# A nanobody against the NUDIX protein YjhB

The target is ADP-ribose pyrophosphatase YjhB, a NUDIX family protein from Actinomycetes, possibly just one domain of it: MTRPRIRVAAYVIRHRAAPELLVFDHVGAPQAGTQVPAGGVQPGEDLEQAVLREVFEETGLRTVSVVEQIAAENKPHPDTRQPRRTTYFHLQAPATTADTWNHTVCGNGDDADLTFACHFQPLPLKQPLADDQDAWLGHIDSRWATTTDKRQQTAVPSDQEQKII

The starting binder is a nanobody (VHH) of 116 residues: EVQLQASGGGLVQAGGSLRLSCAASRSISDLFFMGWYRQAPGKQRELVASIFSSGYTNYPDSVKGRFAISRDNAENTVYLQMNSLKPEDTAVYYCNTWDLKGNDFWGQGTQVTVSS

Structure prediction before any mutation:
């Protein structure tokens, strides 16, 4: 009945001595927690276009490559309860990508003009991400699974994890 | 491989307008992103306008309402219309594109000088 908001999320990974995940924190609002790039799909975009646009808008990275779609999750917005379907992607960043930087978010979304402190964290993560965003890392490599891992829900990954209550 | 040719820069008085062009060596309908950046002496290069293949556009607050990006797929050209120009808009302007495979291409710069 209610159509979910279609979203994407990005696991942007670079490989140096160890694999590392691109994350960000909100400058001036640490209670928002550490996150990965994510956001809504715009009219006229497919999912890969949307995830590359969100990475650009939220981190400034222009040239990452999509490796694969790894999971889709039906999870209502925690506050408004709006149905949401988020597709997670594995992306690769060059090893030469900067270690840390501040980025002023561009675009027309709710995050516009916020400053994100972007950085890479070694995999496996030592701390969970906000909004269970680390839940699907184990789909790329089982050694990266966190306590939030949802791989054990593989019987439902195709399309209908979300049920009408 | 994409080659980009930026043109249209020049000297203009404050309050004036200029239109920059960025011609691509192949069809721009296949390009994911086209953007204009600027760099003033001693400053970092900054994005001033972007357009995605979907038609979605972005502008920083410093130029919002004054600059407009557009594309003409038939001419393989992206335009930057700059109105109400200010001396602080003085910079070398560059066009940029990237594709879904992570390839990043830059044009040569075109100088814009805004006199007070």
């Amino acid at each position: 009945m209610t159509r979910p908001r279609i979203r994407v999320a990005a696991y942007v990974i670079r490989h140096r001595a160890a694999p590392e995940l691109l994350v960000f924190d909100h400058v001036g609002a640490p209670q928002a927690g550490t996150q990965v790039p994510a956001g809504g799909v715009q009219p006229g975009e497919d999912l890969e276009q949307a995830v590359l646009r969100e990475v650009f808008e939220e981190t400034g990275l222009r040239t990452v490559s999509v490796v694969e779609q790894i999971a889709a999750e039906n999870k209502p917005h925690p506050d408004t309860r709006q149905p949401r379907r988020t597709t997670y992607f594995h992306l690769q960043a060059p090893a030469t990508t900067a270690d840390t930087w501040n980025h002023t978010v561009c675009g027309n979304g709710d995050d516009a003009d916020l400053t994100f402190a972007c950085h890479f964290q070694p995999l496996p993560l030592k701390q969970p991400l906000a909004d269970d965003q680390d839940a699907w890392l184990g789909h790329i490599d089982s050694r990266w699974a966190t306590t939030t891992d949802k791989r054990q829900q593989t019987a439902v990954p195709s399309d209908q994890e979300q049920k009408i209550i | 491989e994409v080659q980009l040719q930026a043109s249209g820069g020049g000297l203009v008085q404050a309050g004036g307008s200029l239109r920059l062009s960025c011609a691509a060596s192949r069809s721009i309908s296949d390009l994911f992103f086209m953007g204009w950046y600027r760099q003033a002496p001693g400053k970092q290069r900054e994005l001033v306008a972007s357009i995605f293949s979907s038609g979605y556009t972005n502008y920083p607050d410093s130029v919002k309402g004054r600059f407009a990006i557009s594309r003409d797929n038939a001419e393989n050209t992206v335009y930057l219309q700059m109105n109400s120009l200010k001396p602080e808009d003085t910079a070398v302007y560059y066009c940029n594109t990237w594709d879904l495979k992570g390839n990043d291409f830059w044009g040569q710069g075109t100088q814009v000088t805004v006199s007070s």

Residues are numbered sequentially along each chain, not by an antibody scheme. None of these nanobodies has been made or assayed, so every structure and binding effect is a prediction.

The site centres on the target's helical residues Gln49, Leu52, Arg53, Phe56 and Glu57. Around them lie loops carrying Gln42 to Glu45, Arg62, and Cys106 to Asn108. The nanobody's CDR1 rests on the helix, CDR2 reaches from the helix to the loops at Gly44 and Asn108, and CDR3 meets target Leu52, Phe56 and Arg62. Each mutant is made from, and compared with, the best design so far, called the reference.

## CDR2 near target Asn108 and Gln49

The binder mutation Tyr56Phe is predicted to weaken binding. The tyrosine packs against target Gln42, Arg53 and Asn108 and hydrogen-bonds to Asn108, including its backbone. Phenylalanine keeps only the Gln42 contact. Since the two differ by just a hydroxyl, that group probably ties the ring to the Asn108 loop.

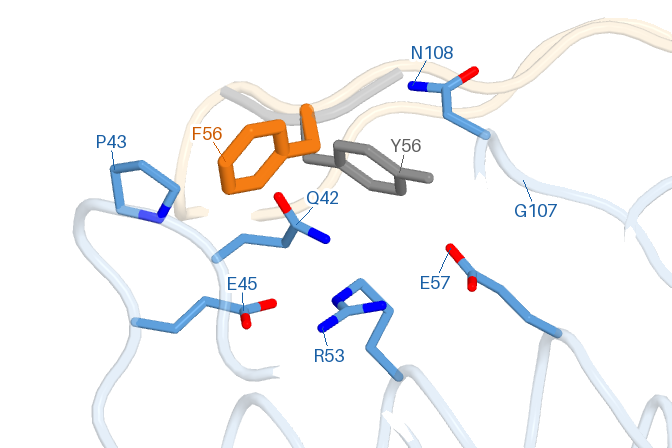
Binder Tyr56Phe near target Gln42, Arg53 and Asn108, with the old side chain gray, the new one orange and target residues blue. Throughout, dashed lines are the polar contacts of just the one model drawn; some don't hold up in repeat predictions, and the text doesn't count them.

Ser53Leu ranks better and becomes the reference. The serine's hydrogen bond to target Gln49 gives way to a glancing contact from leucine, while binder Tyr56 loses its packing on target Asn108 and its bond to that residue's backbone. These losses do not explain the gain, but they suggest that the serine's hydrogen bond is dispensable.

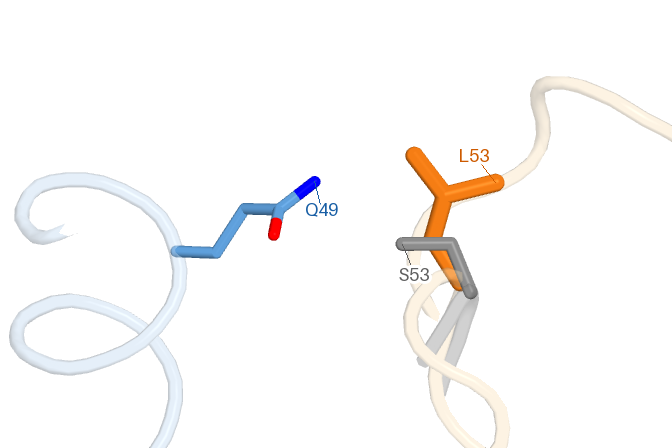
Binder Ser53Leu beside target Gln49.

## CDR3 and CDR1 around target Arg62 and Phe56

Predicted affinity falls with Gly102Lys. The glycine only grazes target Thr63, whereas lysine lies along Thr63, Val64 and Ser65. Meanwhile binder Asp104 stops packing on target Arg62. The added contact may come at the cost of the CDR3 loop's shape, since glycine allows backbone angles that lysine disfavors.

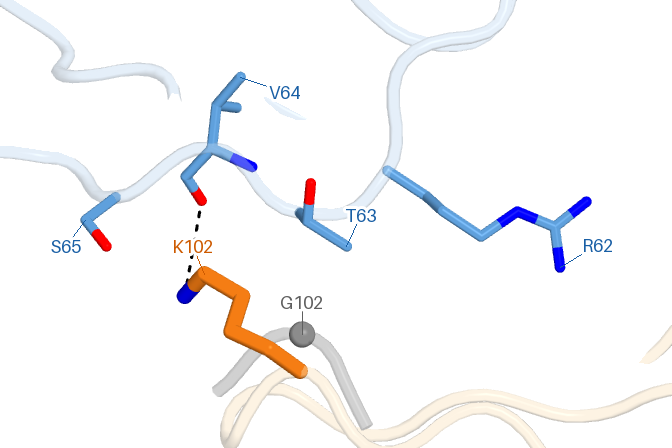
Binder Gly102Lys with target Arg62, Thr63, Val64 and Ser65.

Phe33Ile is predicted to be severely damaging. In the reference, binder Phe33 packs against target Phe56, ring on ring. With isoleucine, the complex can no longer be modelled with confidence. Hydrophobicity alone seems insufficient here, perhaps because a shorter, branched side chain cannot reproduce the flat aromatic surface.

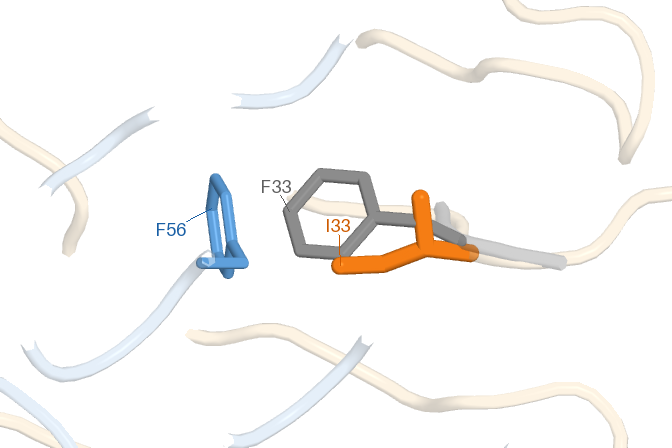
Binder Phe33Ile next to target Phe56.

## CDR2 at the target's loops and CDR3 at the helix

Thr57Trp is predicted to be advantageous and is carried forward. Both threonine and tryptophan make only marginal contact with target Asn108. The visible change is next door, where binder Asn58 trades its hydrogen bond to target Glu57 for one to the backbone of Gly107. Any benefit is probably indirect, through the way this stretch of CDR2 sits.

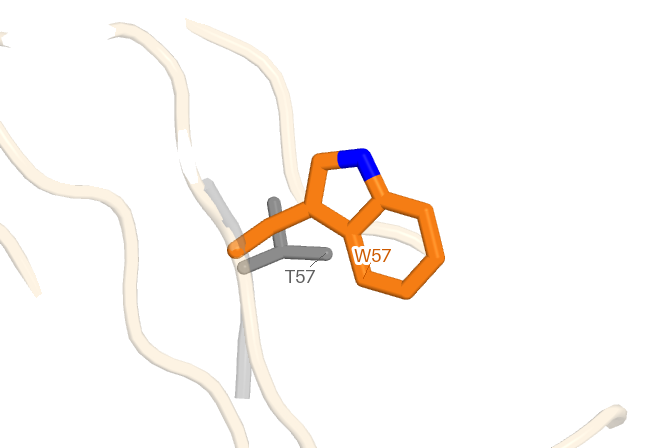
Binder Thr57Trp, with no target residue close enough to be drawn.

Trp98Tyr ranks far worse. Tyrosine packs on target Phe56 and Arg62, just as tryptophan does. Binder Ser54 even gains contact with target Gly44, and the backbone of binder Trp57 bonds to target Asn108. The contacts do not account for the drop, though a single ring may cover this patch less fully than the larger indole.

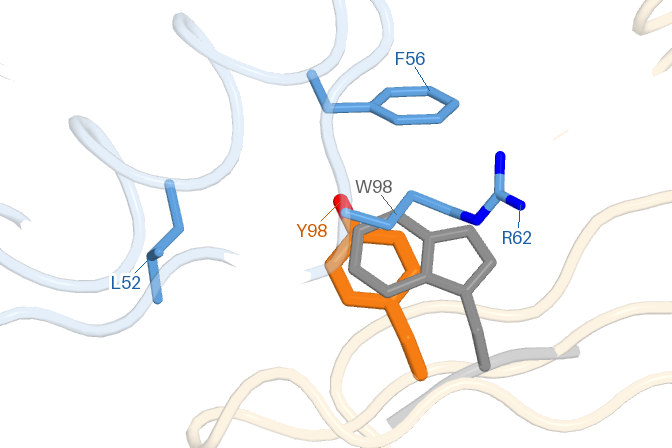
Binder Trp98Tyr among target Leu52, Phe56 and Arg62.

Trp98Glu is predicted to weaken binding sharply. No reliable binding arrangement emerges once the tryptophan's packing on target Phe56 and Arg62 is taken away. Glutamate might look like a natural partner for the arginine, but it would also put a charge beside the phenylalanine ring and remove a broad nonpolar surface.

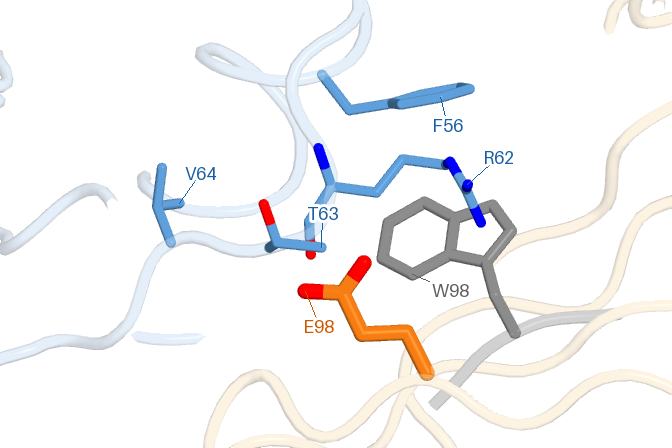
Binder Trp98Glu with target Phe56, Arg62, Thr63 and Val64.

With Asn58Gln, predicted affinity falls steeply. Glutamine still packs on target Gly107 but lacks the asparagine's hydrogen bond to its backbone. Binder Leu100 also leaves target Leu52, and new contacts from binder Ser54 to target Gly44 and from the Trp57 backbone to target Asn108 do not compensate. The extra methylene may be too much for a position so close to the target's main chain.

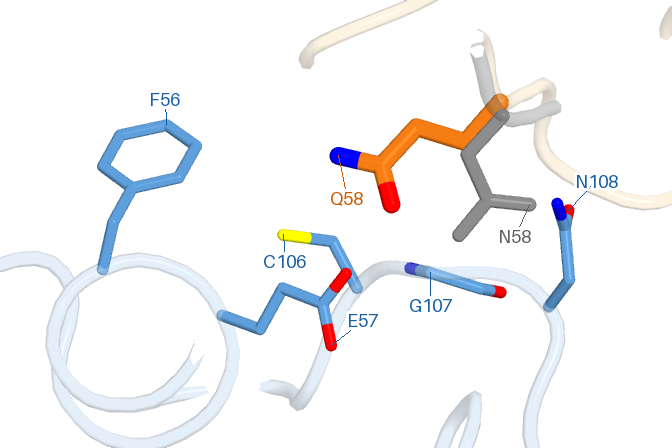
Binder Asn58Gln near target Glu57, Cys106, Gly107 and Asn108.

Trp98Leu is predicted to be highly damaging. The reference holds its tryptophan against target Phe56 and Arg62, while the placement of the leucine mutant is too uncertain to read contacts from. Leucine is nonpolar and uncharged, so the position appears to need size or a ring as well.

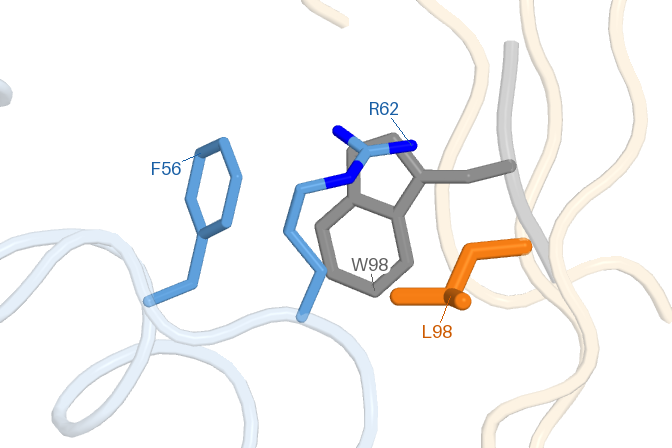
Binder Trp98Leu facing target Phe56 and Arg62.

Ser54Asn ranks much worse. The serine, which starts out against target Gly44, packs on Glu45 in the current reference. Asparagine instead contacts Gly44 and hydrogen-bonds to the backbone of target Pro43, while across the interface binder Asn96 loses a hydrogen bond to target Arg62. Accommodating the larger side chain may nudge the nanobody out of its preferred seat.

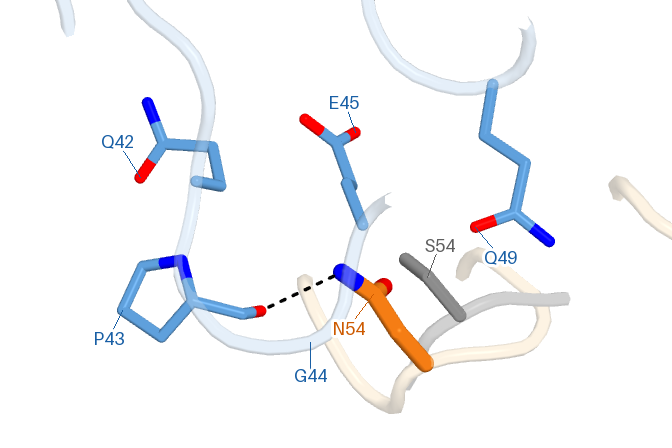
Binder Ser54Asn beside the target loop from Gln42 to Glu45.

Ser54Gly also brings a large fall in predicted affinity. The packing on target Glu45 disappears, glycine only brushes Gly44, and binder Asn58 loses its bond to the backbone of target Gly107. Glycine may leave CDR2 too flexible. With both a larger and a smaller residue faring badly, serine looks like a close fit for this spot.

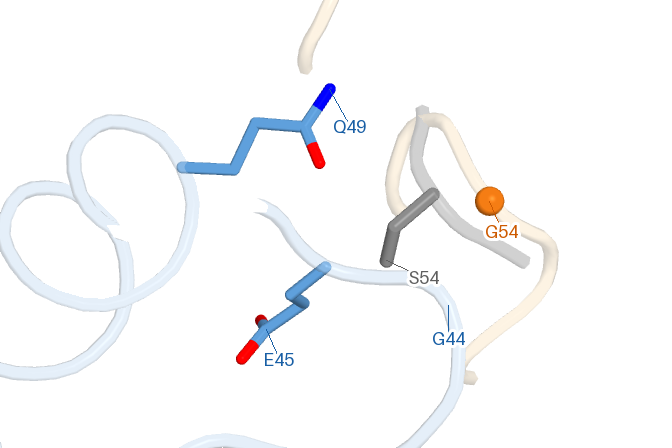
Binder Ser54Gly near target Gly44, Glu45 and Gln49.

Asn58Ser is predicted to strengthen binding and becomes the reference. Serine keeps the packing on target Gly107 without the hydrogen bond, and the backbone of binder Trp57 now bonds to target Asn108. The glutamine mutant shows the same exchange of bonds yet ranks far worse, so side-chain size is the likelier explanation. A short residue may let CDR2 settle against the loop.

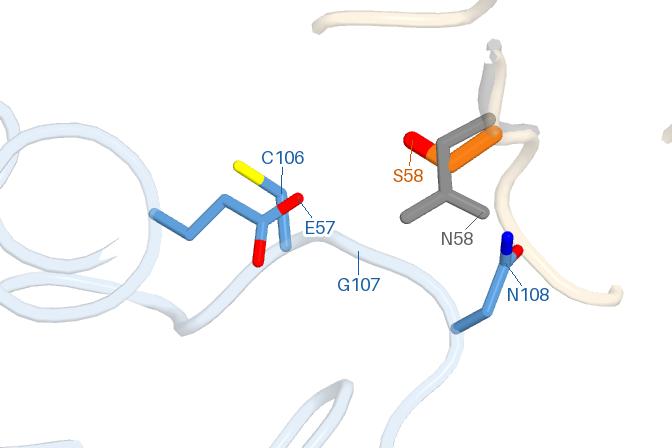
Binder Asn58Ser with target Glu57, Cys106, Gly107 and Asn108.

In this new background, Trp98Gln is predicted to weaken binding greatly. Glutamine packs on target Arg62 and hydrogen-bonds to its backbone, but gives up target Phe56, and binder Leu100 comes away from target Leu52. Binder Ser54 gains contact with target Gly44, and binder Tyr56 bonds to target Glu57. These additions apparently cannot replace the nonpolar packing on the helix.

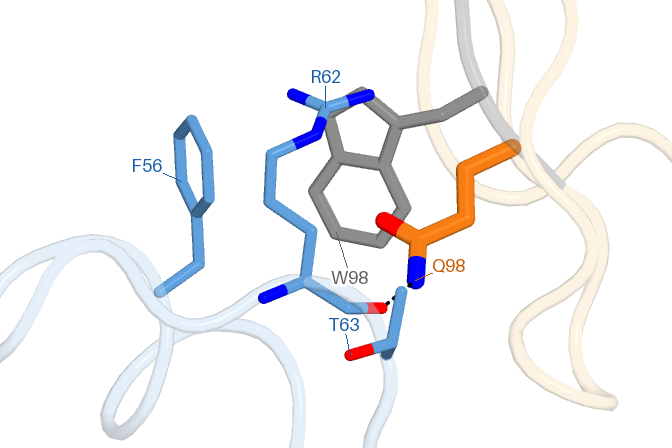
Binder Trp98Gln by target Phe56, Arg62 and Thr63.

Trp57Leu is predicted to be tolerated, ranking about level with the reference, which keeps its tryptophan. Either residue bonds to target Asn108 through its backbone, which fits the indifference to the swap. Binder Tyr59 gains a backbone hydrogen bond to Asn108 as binder Tyr56 loses its bond to that residue's backbone. The earlier gain over threonine therefore seems not to require an indole.

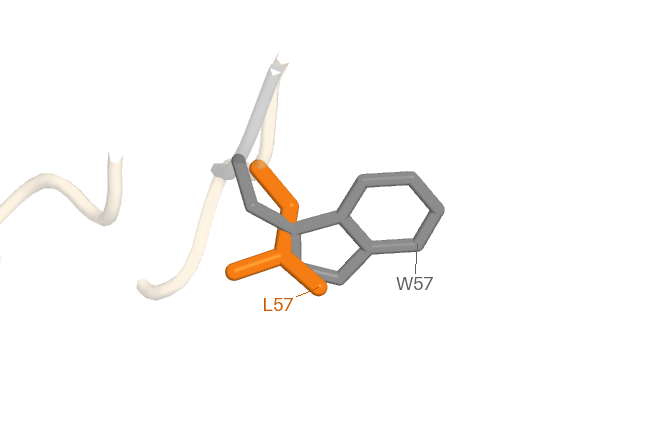
Binder Trp57Leu, with no target residue within drawing range.

Tyr56Arg ranks far below the reference, whose tyrosine has by now regained its bond to the backbone of target Asn108. Arginine loses that bond, but keeps another to Asn108, still packs on target Gln42 and Arg53, and forms a salt bridge with Glu57. It also brings a positive charge close to target Arg53, which may offset the salt bridge. Elsewhere, binder Trp98 and Asp104 gain packing on target Leu52 and Thr63 respectively, while binder Ser54 leaves target Glu45 and binder Asn96 loses its bond to target Arg62.

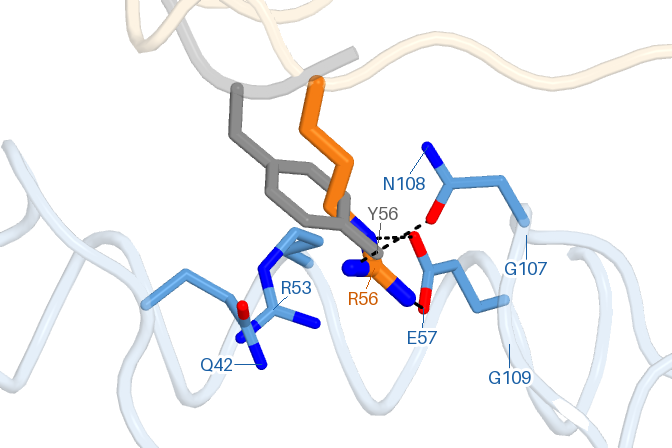
Binder Tyr56Arg among target Gln42, Arg53, Glu57 and Asn108.

## CDR3 and CDR1 along the target helix

Predicted affinity drops markedly with Trp98Ile. Isoleucine still reaches target Phe56 and Arg62, and binder Ser54 picks up target Gly44, but binder Leu100 no longer packs on target Leu52. A compact branched side chain probably fills less of the space and gives the neighboring part of CDR3 less support.

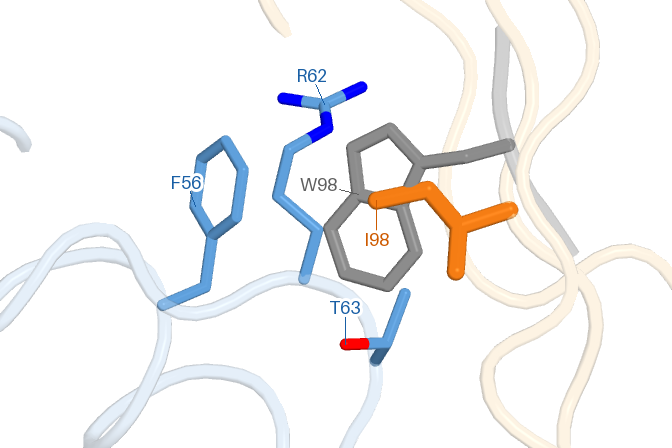
Binder Trp98Ile against target Phe56, Arg62 and Thr63.

Trp98Tyr, now in the background with Ser58, again ranks worse, though by less than before. Tyrosine retains the packing on target Phe56 and Arg62, while the contact between binder Leu100 and target Leu52 is lost. An aromatic ring seems to supply only part of what tryptophan offers.

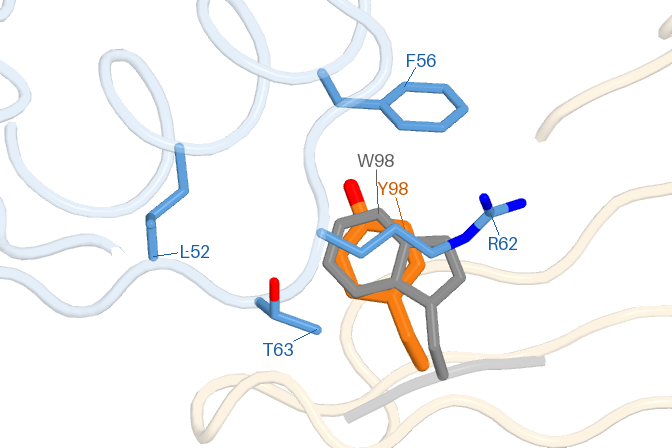
Binder Trp98Tyr in the Ser58 background, with target Leu52, Phe56, Arg62 and Thr63.

Phe32Asp is predicted to be very damaging. The phenylalanine lies across target Gln49, Leu52 and Arg53, whereas aspartate makes no consistent contact with the target. The nanobody shifts position, with binder Leu47 losing target Cys106 and binder Phe52 losing target Phe56. This suggests that the ring helps fix the whole orientation, a job for which a short, charged side chain is poorly suited.

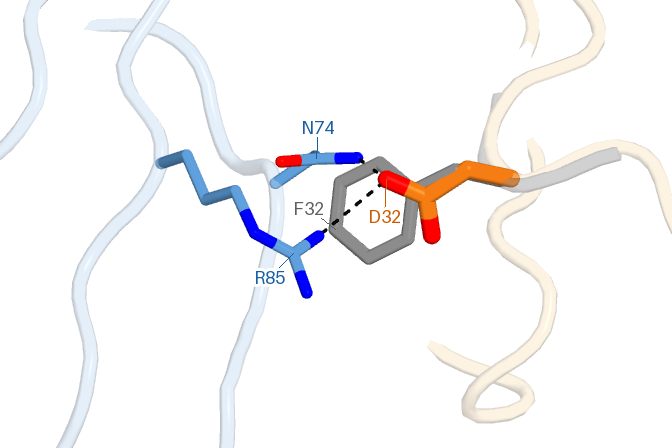
Binder Phe32Asp with the old binder overlaid on the new pose, showing target Asn74 and Arg85.

## The resulting design

The best design combines Ser53Leu, Thr57Trp and Asn58Ser, all in CDR2. It ranks far better than the starting nanobody, and its interface is predicted with confidence.

Its sequence is: EVQLQASGGGLVQAGGSLRLSCAASRSISDLFFMGWYRQAPGKQRELVASIFLSGYWSYPDSVKGRFAISRDNAENTVYLQMNSLKPEDTAVYYCNTWDLKGNDFWGQGTQVTVSS

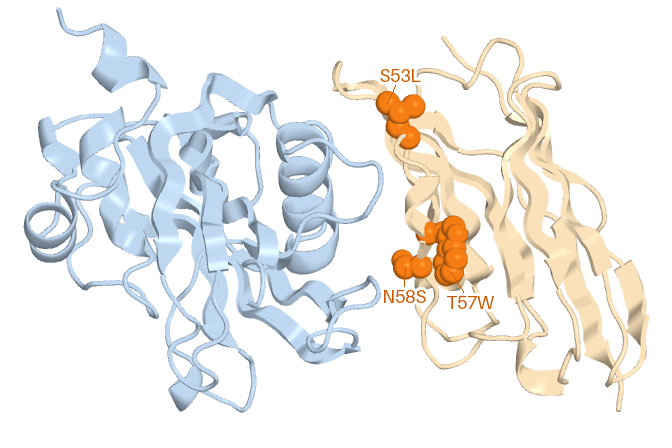
The whole final complex, with the target pale blue, the binder pale orange and side chains that differ from the start as orange spheres.

## What this target wants from a binder

The predictions favor large aromatic side chains over the target helix. Binder Phe32 covers target Gln49, Leu52 and Arg53, binder Phe33 meets target Phe56, and binder Trp98 spans target Phe56 and Arg62. Every replacement tried at these positions ranks worse, and at 98 that includes aromatic, aliphatic, polar and acidic residues. Binder Leu47, Phe52 and Leu100 extend this nonpolar surface, and binder Tyr37, Asn96 and Asp104 give target Arg62 its polar partners, although none of these is varied.

In CDR2, the predictions favor tyrosine at 56, where it can pack and bond to target Asn108, and serine at 54 and 58, close against the target's loops. Leucine is preferred to serine at 53, for reasons the contacts leave open. Position 57 binds through its backbone and accepts tryptophan or leucine about equally.

The changes to avoid, on these predictions, are shrinking the aromatic residues, putting a charge at binder position 32, 56 or 98, lengthening the side chain at 54 or 58, stripping 54 down to glycine, and replacing Gly102 with lysine. A new hydrogen bond or salt bridge is no assurance of higher predicted affinity, particularly when existing packing is lost along with it.